The target was small ribosomal subunit protein uS15c from Physcomitrium patens.

Target sequence: MSKKLFIGSSLLSKEQTGSVEFQISHLTNRVLKLTDHLKFHDKDYSSQRGLLKILGKRKRLLSYLSKTNLTSYETLINKLNIRKLKNR

Starting minibinder sequence: HREVERLAGEIEAVIEAGELGIAPFYLLLERMAREAESEEEREAYKRLIHAFMRRVRRYVEENVGGGYENQ

Predicted complex (target, then binder):
């Protein structure tokens, strides 16, 4: 069942790593992928709109996580949203 | 064209508002280009959209992902 990434995550004593934390990580990867795609396809309006929408969703999920599980939020922020923590 | 200049001046403020401000501004620029009545005006808005999207991509490279400077 668990093969690679999720086995490492099971050290968190929870097997729900595919929850909010994973959604945020997944959206982060999609943002990076869409951004790279748009360097060469800047007239792809569907992808542009998609990028902009998942940026907003990612922020909302981060806000939610910060209110419901601060420890997880801090860990994830340190990994994914580093620019804001770098100054603070 | 004066409106194009005004909107160009707003790009940095929109980026500073972060991910929640980016989509509404893009949609506004897209509407302005669609409603433009001359080719000159439409091209000006298209250039502005292009510049804004370049700035958004830079924002993503600097603020999103696991790296600090080399994302």
């Amino acid at each position: 069942m668990s093969k690679k990434l999720f086995i490492g995550s099971s050290l968190l004593s929870k097997e729900q790593t595919g929850s909010v934390e994973f959604q945020i990580s997944h959206l982060t990867n999609r943002v990076l992928k869409l951004t790279d795609h748009l360097k060469f396809h800047d007239k792809d309006y569907s992808s542009q709109r998609g990028l902009l929408k998942i940026l907003g969703k990612r922020k909302r999920l981060l806000s939610y996580l910060s209110k419901t599980n601060l420890t997880s939020y801090e860990t994830l922020i340190n990994k994914l949203n580093i620019r804001k923590l770098k100054n603070r | 064209h004066r409106e194009v200049e005004r909107l160009a001046g707003e790009i940095e403020a929109v980026i500073e508002a972060g991910e929640l401000g980016i989509a509404p501004f893009y949609l506004l620029l897209e509407r302005m280009a669609r409603e433009a009545e001359s080719e000159e005006e439409r091209e000006a808005y298209k250039r502005l959209i292009h510049a804004f999207m370049r700035r958004v991509r830079r924002y993503v490279e600097e603020n999103v992902g696991g790296g600090y400077e080399n994302q």

All structures and effects on binding were predicted by computer rather than measured.

The first variant combined K46Y, R57L and E69L, and predicted binding was improved over the starting design. On binder helix 3, L57 lay against target T35 and L38 as the arginine had, but without the charge. Y46 reached target Y45, whereas K46 had lacked a stable partner, and binder H50 gained contact with target K43 and a hydrogen bond to Y45. Loop position 69 made no lasting contact in either form. The helix changes were the likelier contributors, though none was tested alone. This variant became the working design.

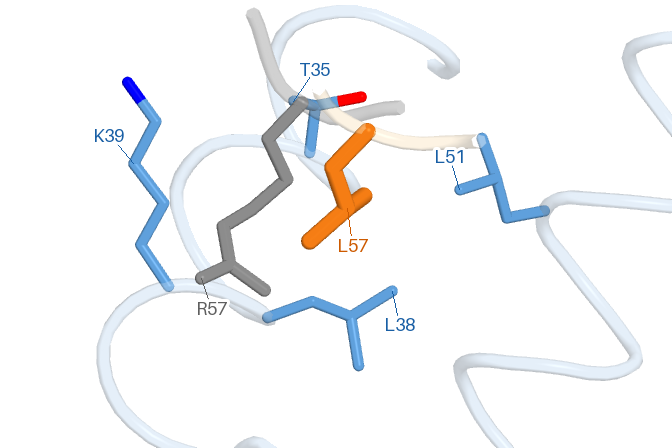
R57L beside target T35, L38, K39 and L51, with the old side chain in gray, the new one in orange and target residues in blue. The close-ups each come from a single predicted structure, whose polar contacts are dashed; a bond that most other predictions lack is treated as absent in the text.

Y26S and L27Q, both on binder helix 2, together reduced predicted binding. Y26 had hydrogen-bonded to target Q48 while resting against Q48, R49 and L52, but the short serine only grazed L52. Position 27 lost a marginal contact with target R49. The binder shifted, parting its Y46 from target Y45 and its H50 from target K43. Loss of the ring was the more plausible cause, and neither change was kept.

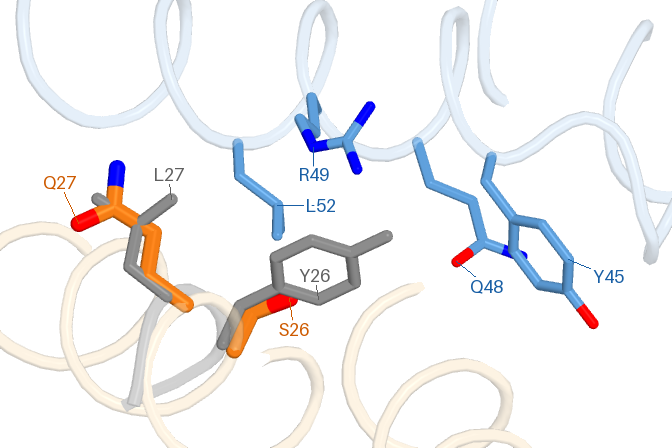
Y26S and L27Q with target Y45, Q48, R49 and L52.

The combination of Y26V, V56A and G65A was predicted to be very harmful. Beforehand, binder V56 on helix 3 had only brushed target L52, and loop residue G65 had only brushed target K84, so Y26 had the most to lose. No reliable bound arrangement emerged, leaving no new contacts to inspect, and the working design stood.

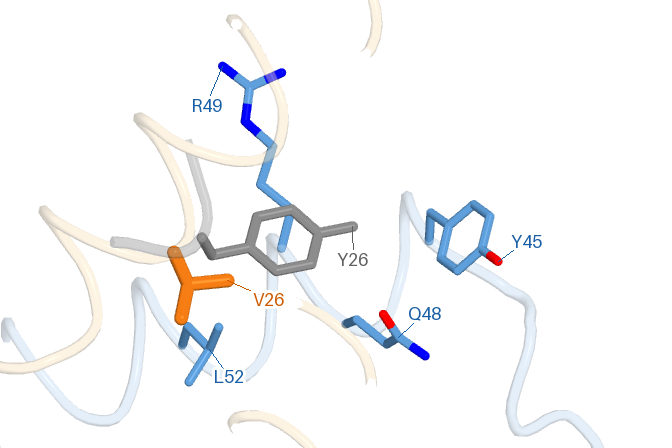
Y26V with target Y45, Q48, R49 and L52.

Y26L alone greatly reduced predicted binding. Leucine still met target L52 but gave up the tyrosine's contacts with Q48 and R49, including the hydrogen bond. As the binder moved, its L20 reached target K59 and its Y46 left target Y45. Hydrophobic bulk was apparently insufficient at a site that also offered a polar partner. The tyrosine was retained.

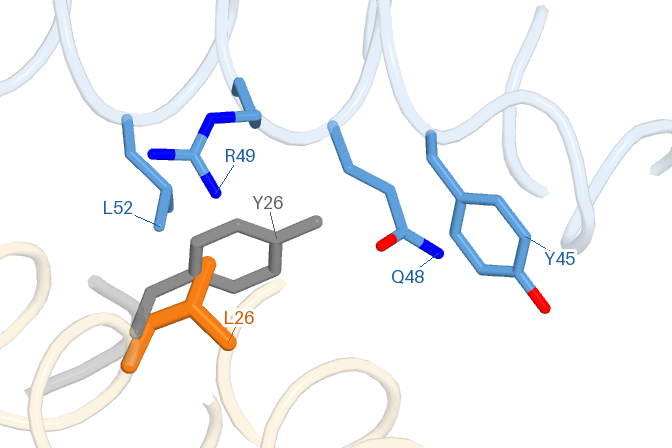
Y26L beside target Y45, Q48, R49 and L52.

With E30K, V64A and N70D, predicted binding was reduced. Reversing the charge at position 30 on helix 2 replaced a salt bridge to target R49 with a faint contact to Y45. On helix 3, V64 had rested against target V31 and R58, whereas alanine merely skimmed the surrounding surface. Loop position 70 had no regular partner before or after. The binder shifted, again gaining target K59 through L20 and losing target Y45 through Y46. Either helix change could have been responsible, and the set was dropped.

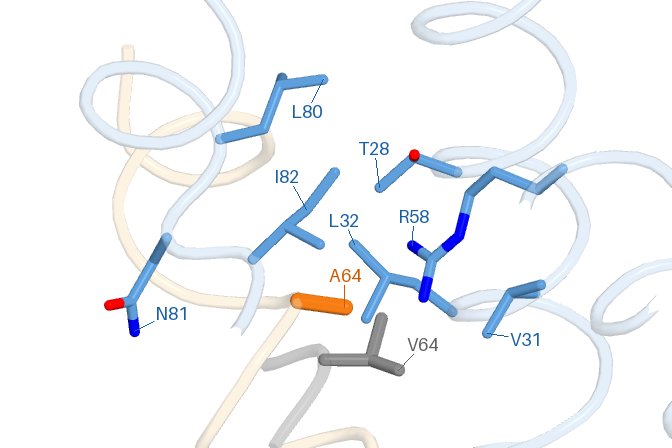
V64A among target T28, V31, L32, R58, L80, N81 and I82.

The single change Y26T was predicted to be very harmful and was not adopted. The binder could no longer be placed on the target with confidence. Threonine has a hydroxyl, as tyrosine does, but probably held it too close to the backbone to reach target Q48, and it had no ring to cover R49 and L52.

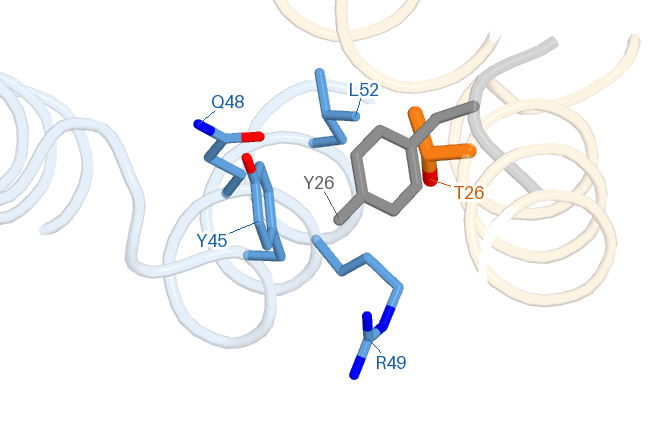
Y26T with target Y45, Q48, R49 and L52.

Pairing Y26M with G67Y reduced predicted binding. Of the tyrosine's target partners, methionine kept only L52. In the binder's loop, Y67 made contacts that glycine had not, lying against target N29 and L80 and forming a backbone-to-backbone hydrogen bond with L80. However, the binder moved, and its Y46 and H50 lost their hold on target Y45 and K43. The loop may have offset part of the cost at position 26, but both changes were set aside.

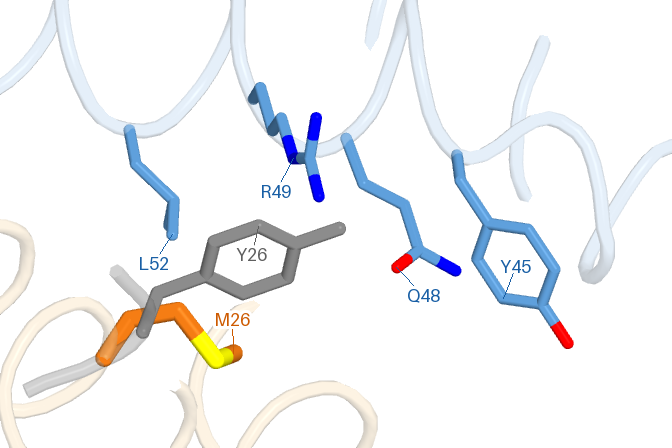
Y26M near target Y45, Q48, R49 and L52.

E19P and G66A together greatly improved predicted binding. On helix 2, proline preserved the glutamate's contacts with target L55 and K59 while giving up its salt bridge to R58. Nearby, binder L20 settled against target K59 and binder I22 against target L52. Loop position 66 remained peripheral, adding a light touch on target K84 to that on N81. Proline restricts the backbone and is often accommodated at the start of a helix, so it may have seated helix 2 better, although its effect was not isolated. Both changes entered the working design.

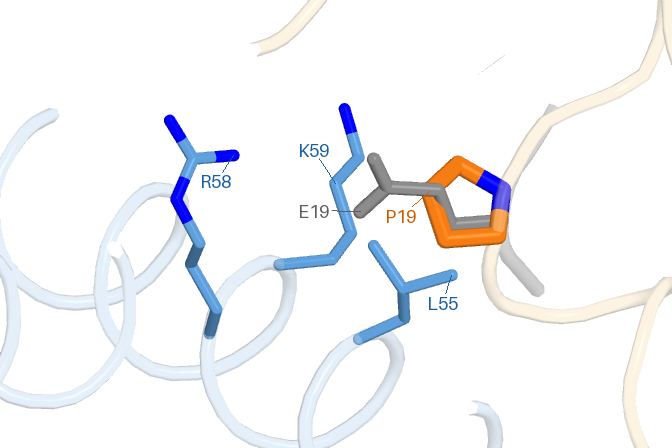
E19P with target L55, R58 and K59.

Y68F left predicted binding unchanged. This loop tyrosine had made only glancing contact with target N81 and L85, and phenylalanine had no consistent partner. The hydroxyl therefore seemed to contribute little, and the working design kept Y68.

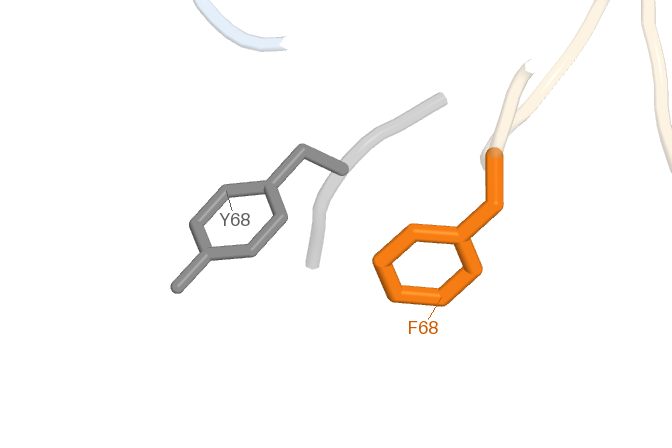
Y68F, with the old binder laid onto the new pose and no target residue near enough to draw.

Predicted binding was sharply reduced by E30W with M53S. Binder E30 had formed the salt bridge to target R49, and M53 on helix 3 had lain against target Q48 and L52. The variant yielded no dependable complex. Serine may have left a gap beside target L52, or tryptophan may have crowded its neighbors, but the pairing could not distinguish these explanations. Neither change was carried forward.

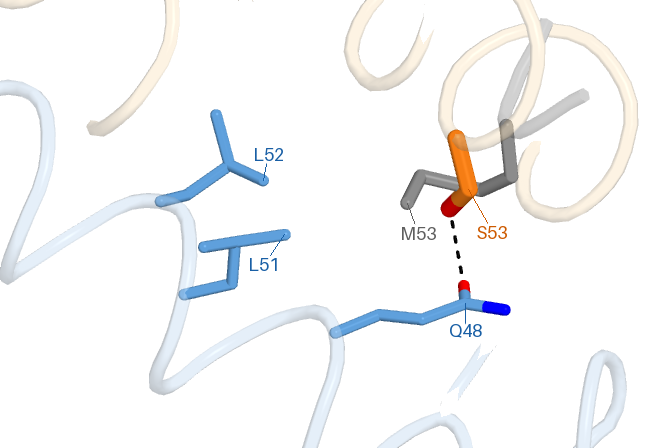
M53S with target Q48, L51 and L52.

A variant carrying Y46R, G67E and Y68F was predicted to be harmful. Arginine lost the contact that binder Y46 had made with target Y45. In the loop, E67 formed a salt bridge to target R58 where glycine had only grazed L85, and position 68 stayed marginal. The binder shifted, its Y26 lost target R49, and its H50 lost both target K43 and the hydrogen bond to Y45. Since Y68F alone had been harmless, suspicion fell on the other changes. The variant was discarded despite its new salt bridge.

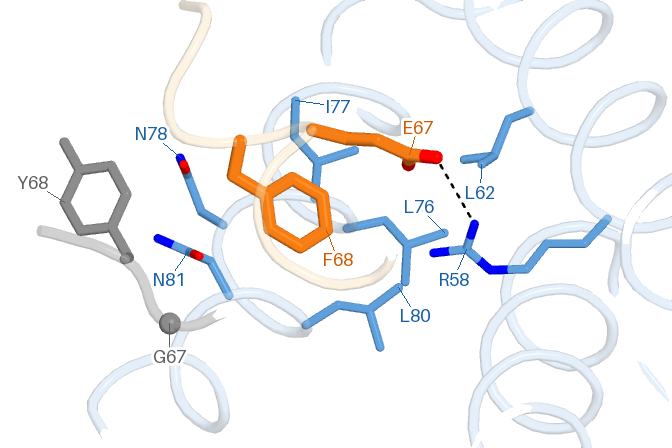
Y68F and G67E near target residues including R58, L80 and N81, with the old binder laid onto the new pose.

L57W strongly reduced predicted binding. Tryptophan kept the leucine's contacts with target T35 and L38 and added K39. Further along helix 3, however, binder Y46 came away from target Y45, and H50 lost its links to target K43 and Y45. The large ring probably propped the helix away from the surface, so that a local gain cost contacts elsewhere. Leucine stayed.

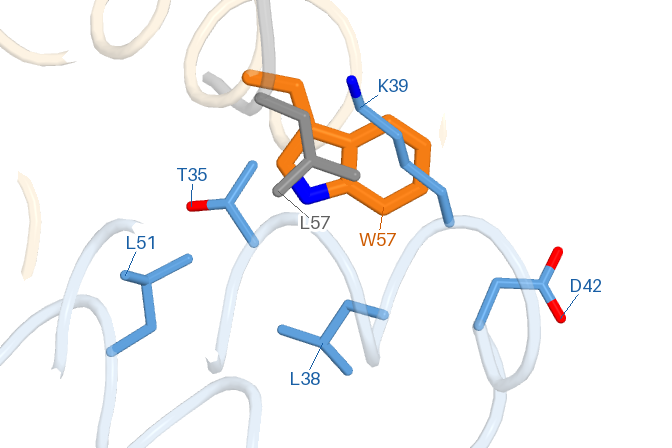
L57W among target T35, L38, K39, D42 and L51.

I22F, on helix 2, was predicted to be helpful. Isoleucine had contacted target L52, whereas phenylalanine spanned L52 and L55, and binder V56 also closed against target L52. Here a larger side chain appeared to fit, with the flat nonpolar ring covering more of the target's leucine patch. F22 joined the working design.

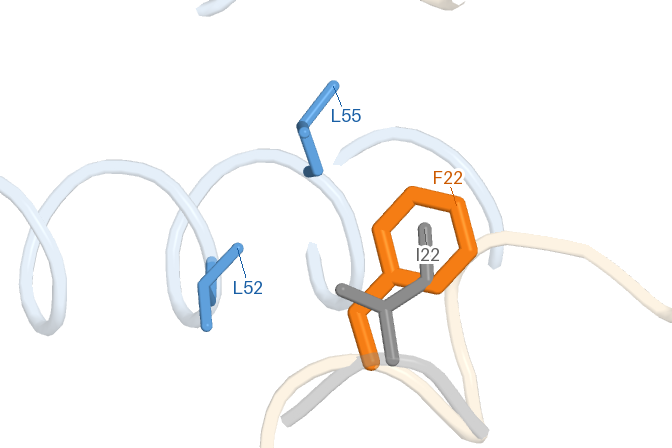
I22F with target L52 and L55, the old binder superimposed on the new pose.

Predicted binding was unchanged by L27E. Leucine had lightly touched target R49, and glutamate just as lightly touched target K53. Although the new charge complemented these basic residues, no salt bridge formed, which suggested a position at the margin of the interface. The change was not retained.

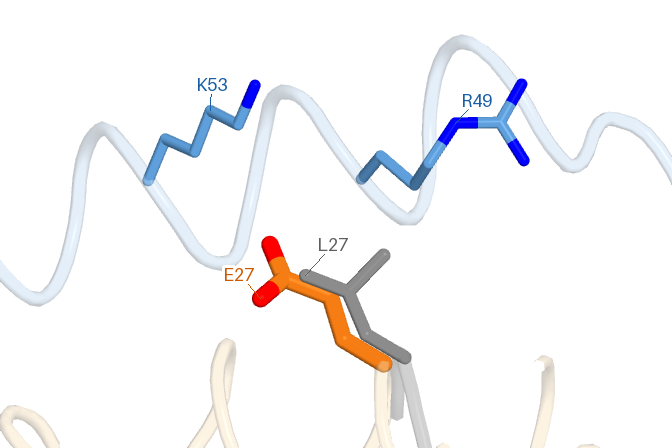
L27E near target R49 and K53.

E30M was predicted to be harmless. The salt bridge to target R49 disappeared, but methionine lay against target Y45, and binder Y26 gained a hydrogen bond to that residue's backbone. The new interactions seemed to balance the loss, implying that the salt bridge was replaceable. With no net gain, E30 remained.

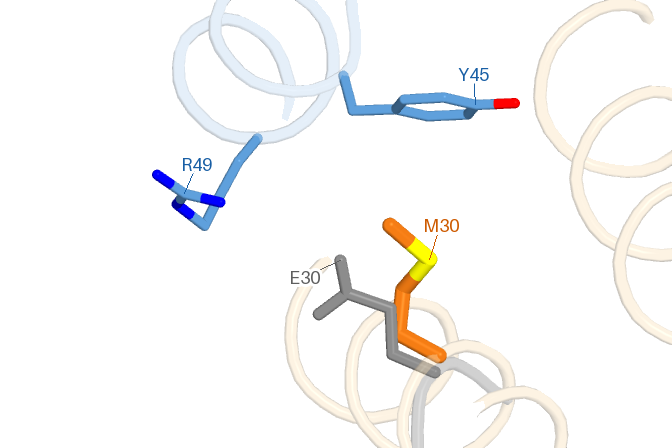
E30M with target Y45 and R49.

Y26H with H50K left predicted binding essentially unchanged. H26 preserved the hydrogen bond to target Q48 and the contact with L52, though it covered less surface than tyrosine. On helix 3, K50 exchanged the histidine's contact with target K43 for a salt bridge to D42. A ring able to hydrogen-bond thus appeared to suit position 26, although compensation by K50 could not be excluded. The working design was left as it was.

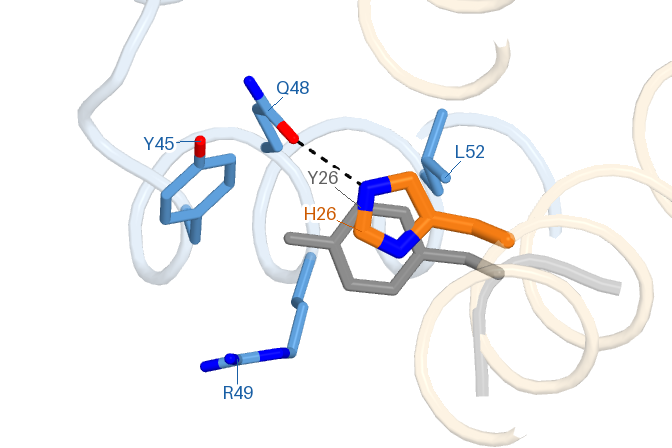
Y26H with target Y45, Q48, R49 and L52.

Combining M32R with H50K was predicted to be harmless. Position 32 on helix 2 made no persistent target contact as either residue, and K50 again traded target K43 for the salt bridge to D42. That trade looked roughly even, making it less likely that lysine had masked a large cost of Y26H. Neither change was taken up.

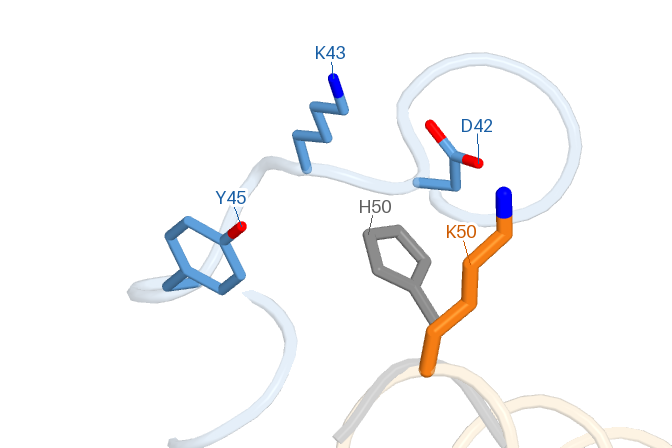
H50K beside target D42, K43 and Y45.

After A23F, predicted binding was about the same. Alanine on helix 2 had rested against target L52, and phenylalanine extended to R49 and K53 as well. The contacts did not explain why this wider coverage brought no benefit, and alanine was kept.

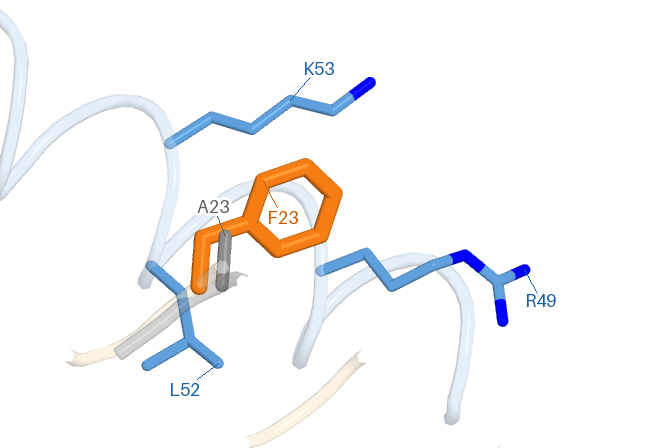
A23F with target R49, L52 and K53.

The best design overall was the working design established by I22F, which also carried E19P, K46Y, R57L, G66A and E69L. Its predicted binding was greatly improved over the start, and its interface was modelled with confidence.

Final sequence: HREVERLAGEIEAVIEAGPLGFAPFYLLLERMAREAESEEEREAYYRLIHAFMRRVLRYVEENVGAGYLNQ

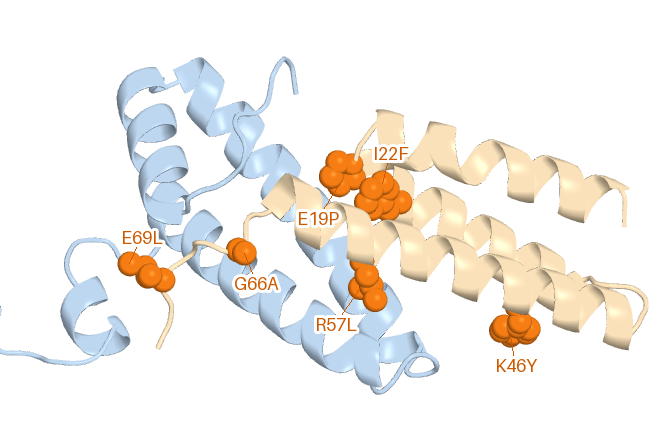
The whole final complex, with the target in pale blue, the binder in pale orange and side chains that differ from the start as orange spheres.

Taken together, the predictions favored a binder that covered target L52 and L55 with nonpolar side chains, supplied by P19, F22 and A23 on helix 2 and M53, V56 and V60 on helix 3. Phenylalanine at binder position 22 was helpful by itself, while proline at 19 belonged to a strongly favored pair of changes. The clearest preference was at binder position 26, for a ring that could lie against target L52 and hydrogen-bond to Q48. Tyrosine served, and histidine apparently did too, but every variant with a small or aliphatic residue there had reduced predicted binding.

Along helix 3, the favored design placed a medium-sized leucine at 57 against target T35 and L38, a tyrosine at 46 against target Y45 and a valine at 64 against target R58. There was more latitude at binder position 30, which accepted glutamate or methionine, at 50, which accepted histidine or lysine, and at 23, 27, 32 and 68. The predictions argued most directly against removing the ring at 26 or enlarging 57 to tryptophan. Less certainly, because the changes came in groups, they also disfavored shrinking binder M53 or V64, putting lysine or tryptophan at 30, and replacing Y46 with arginine.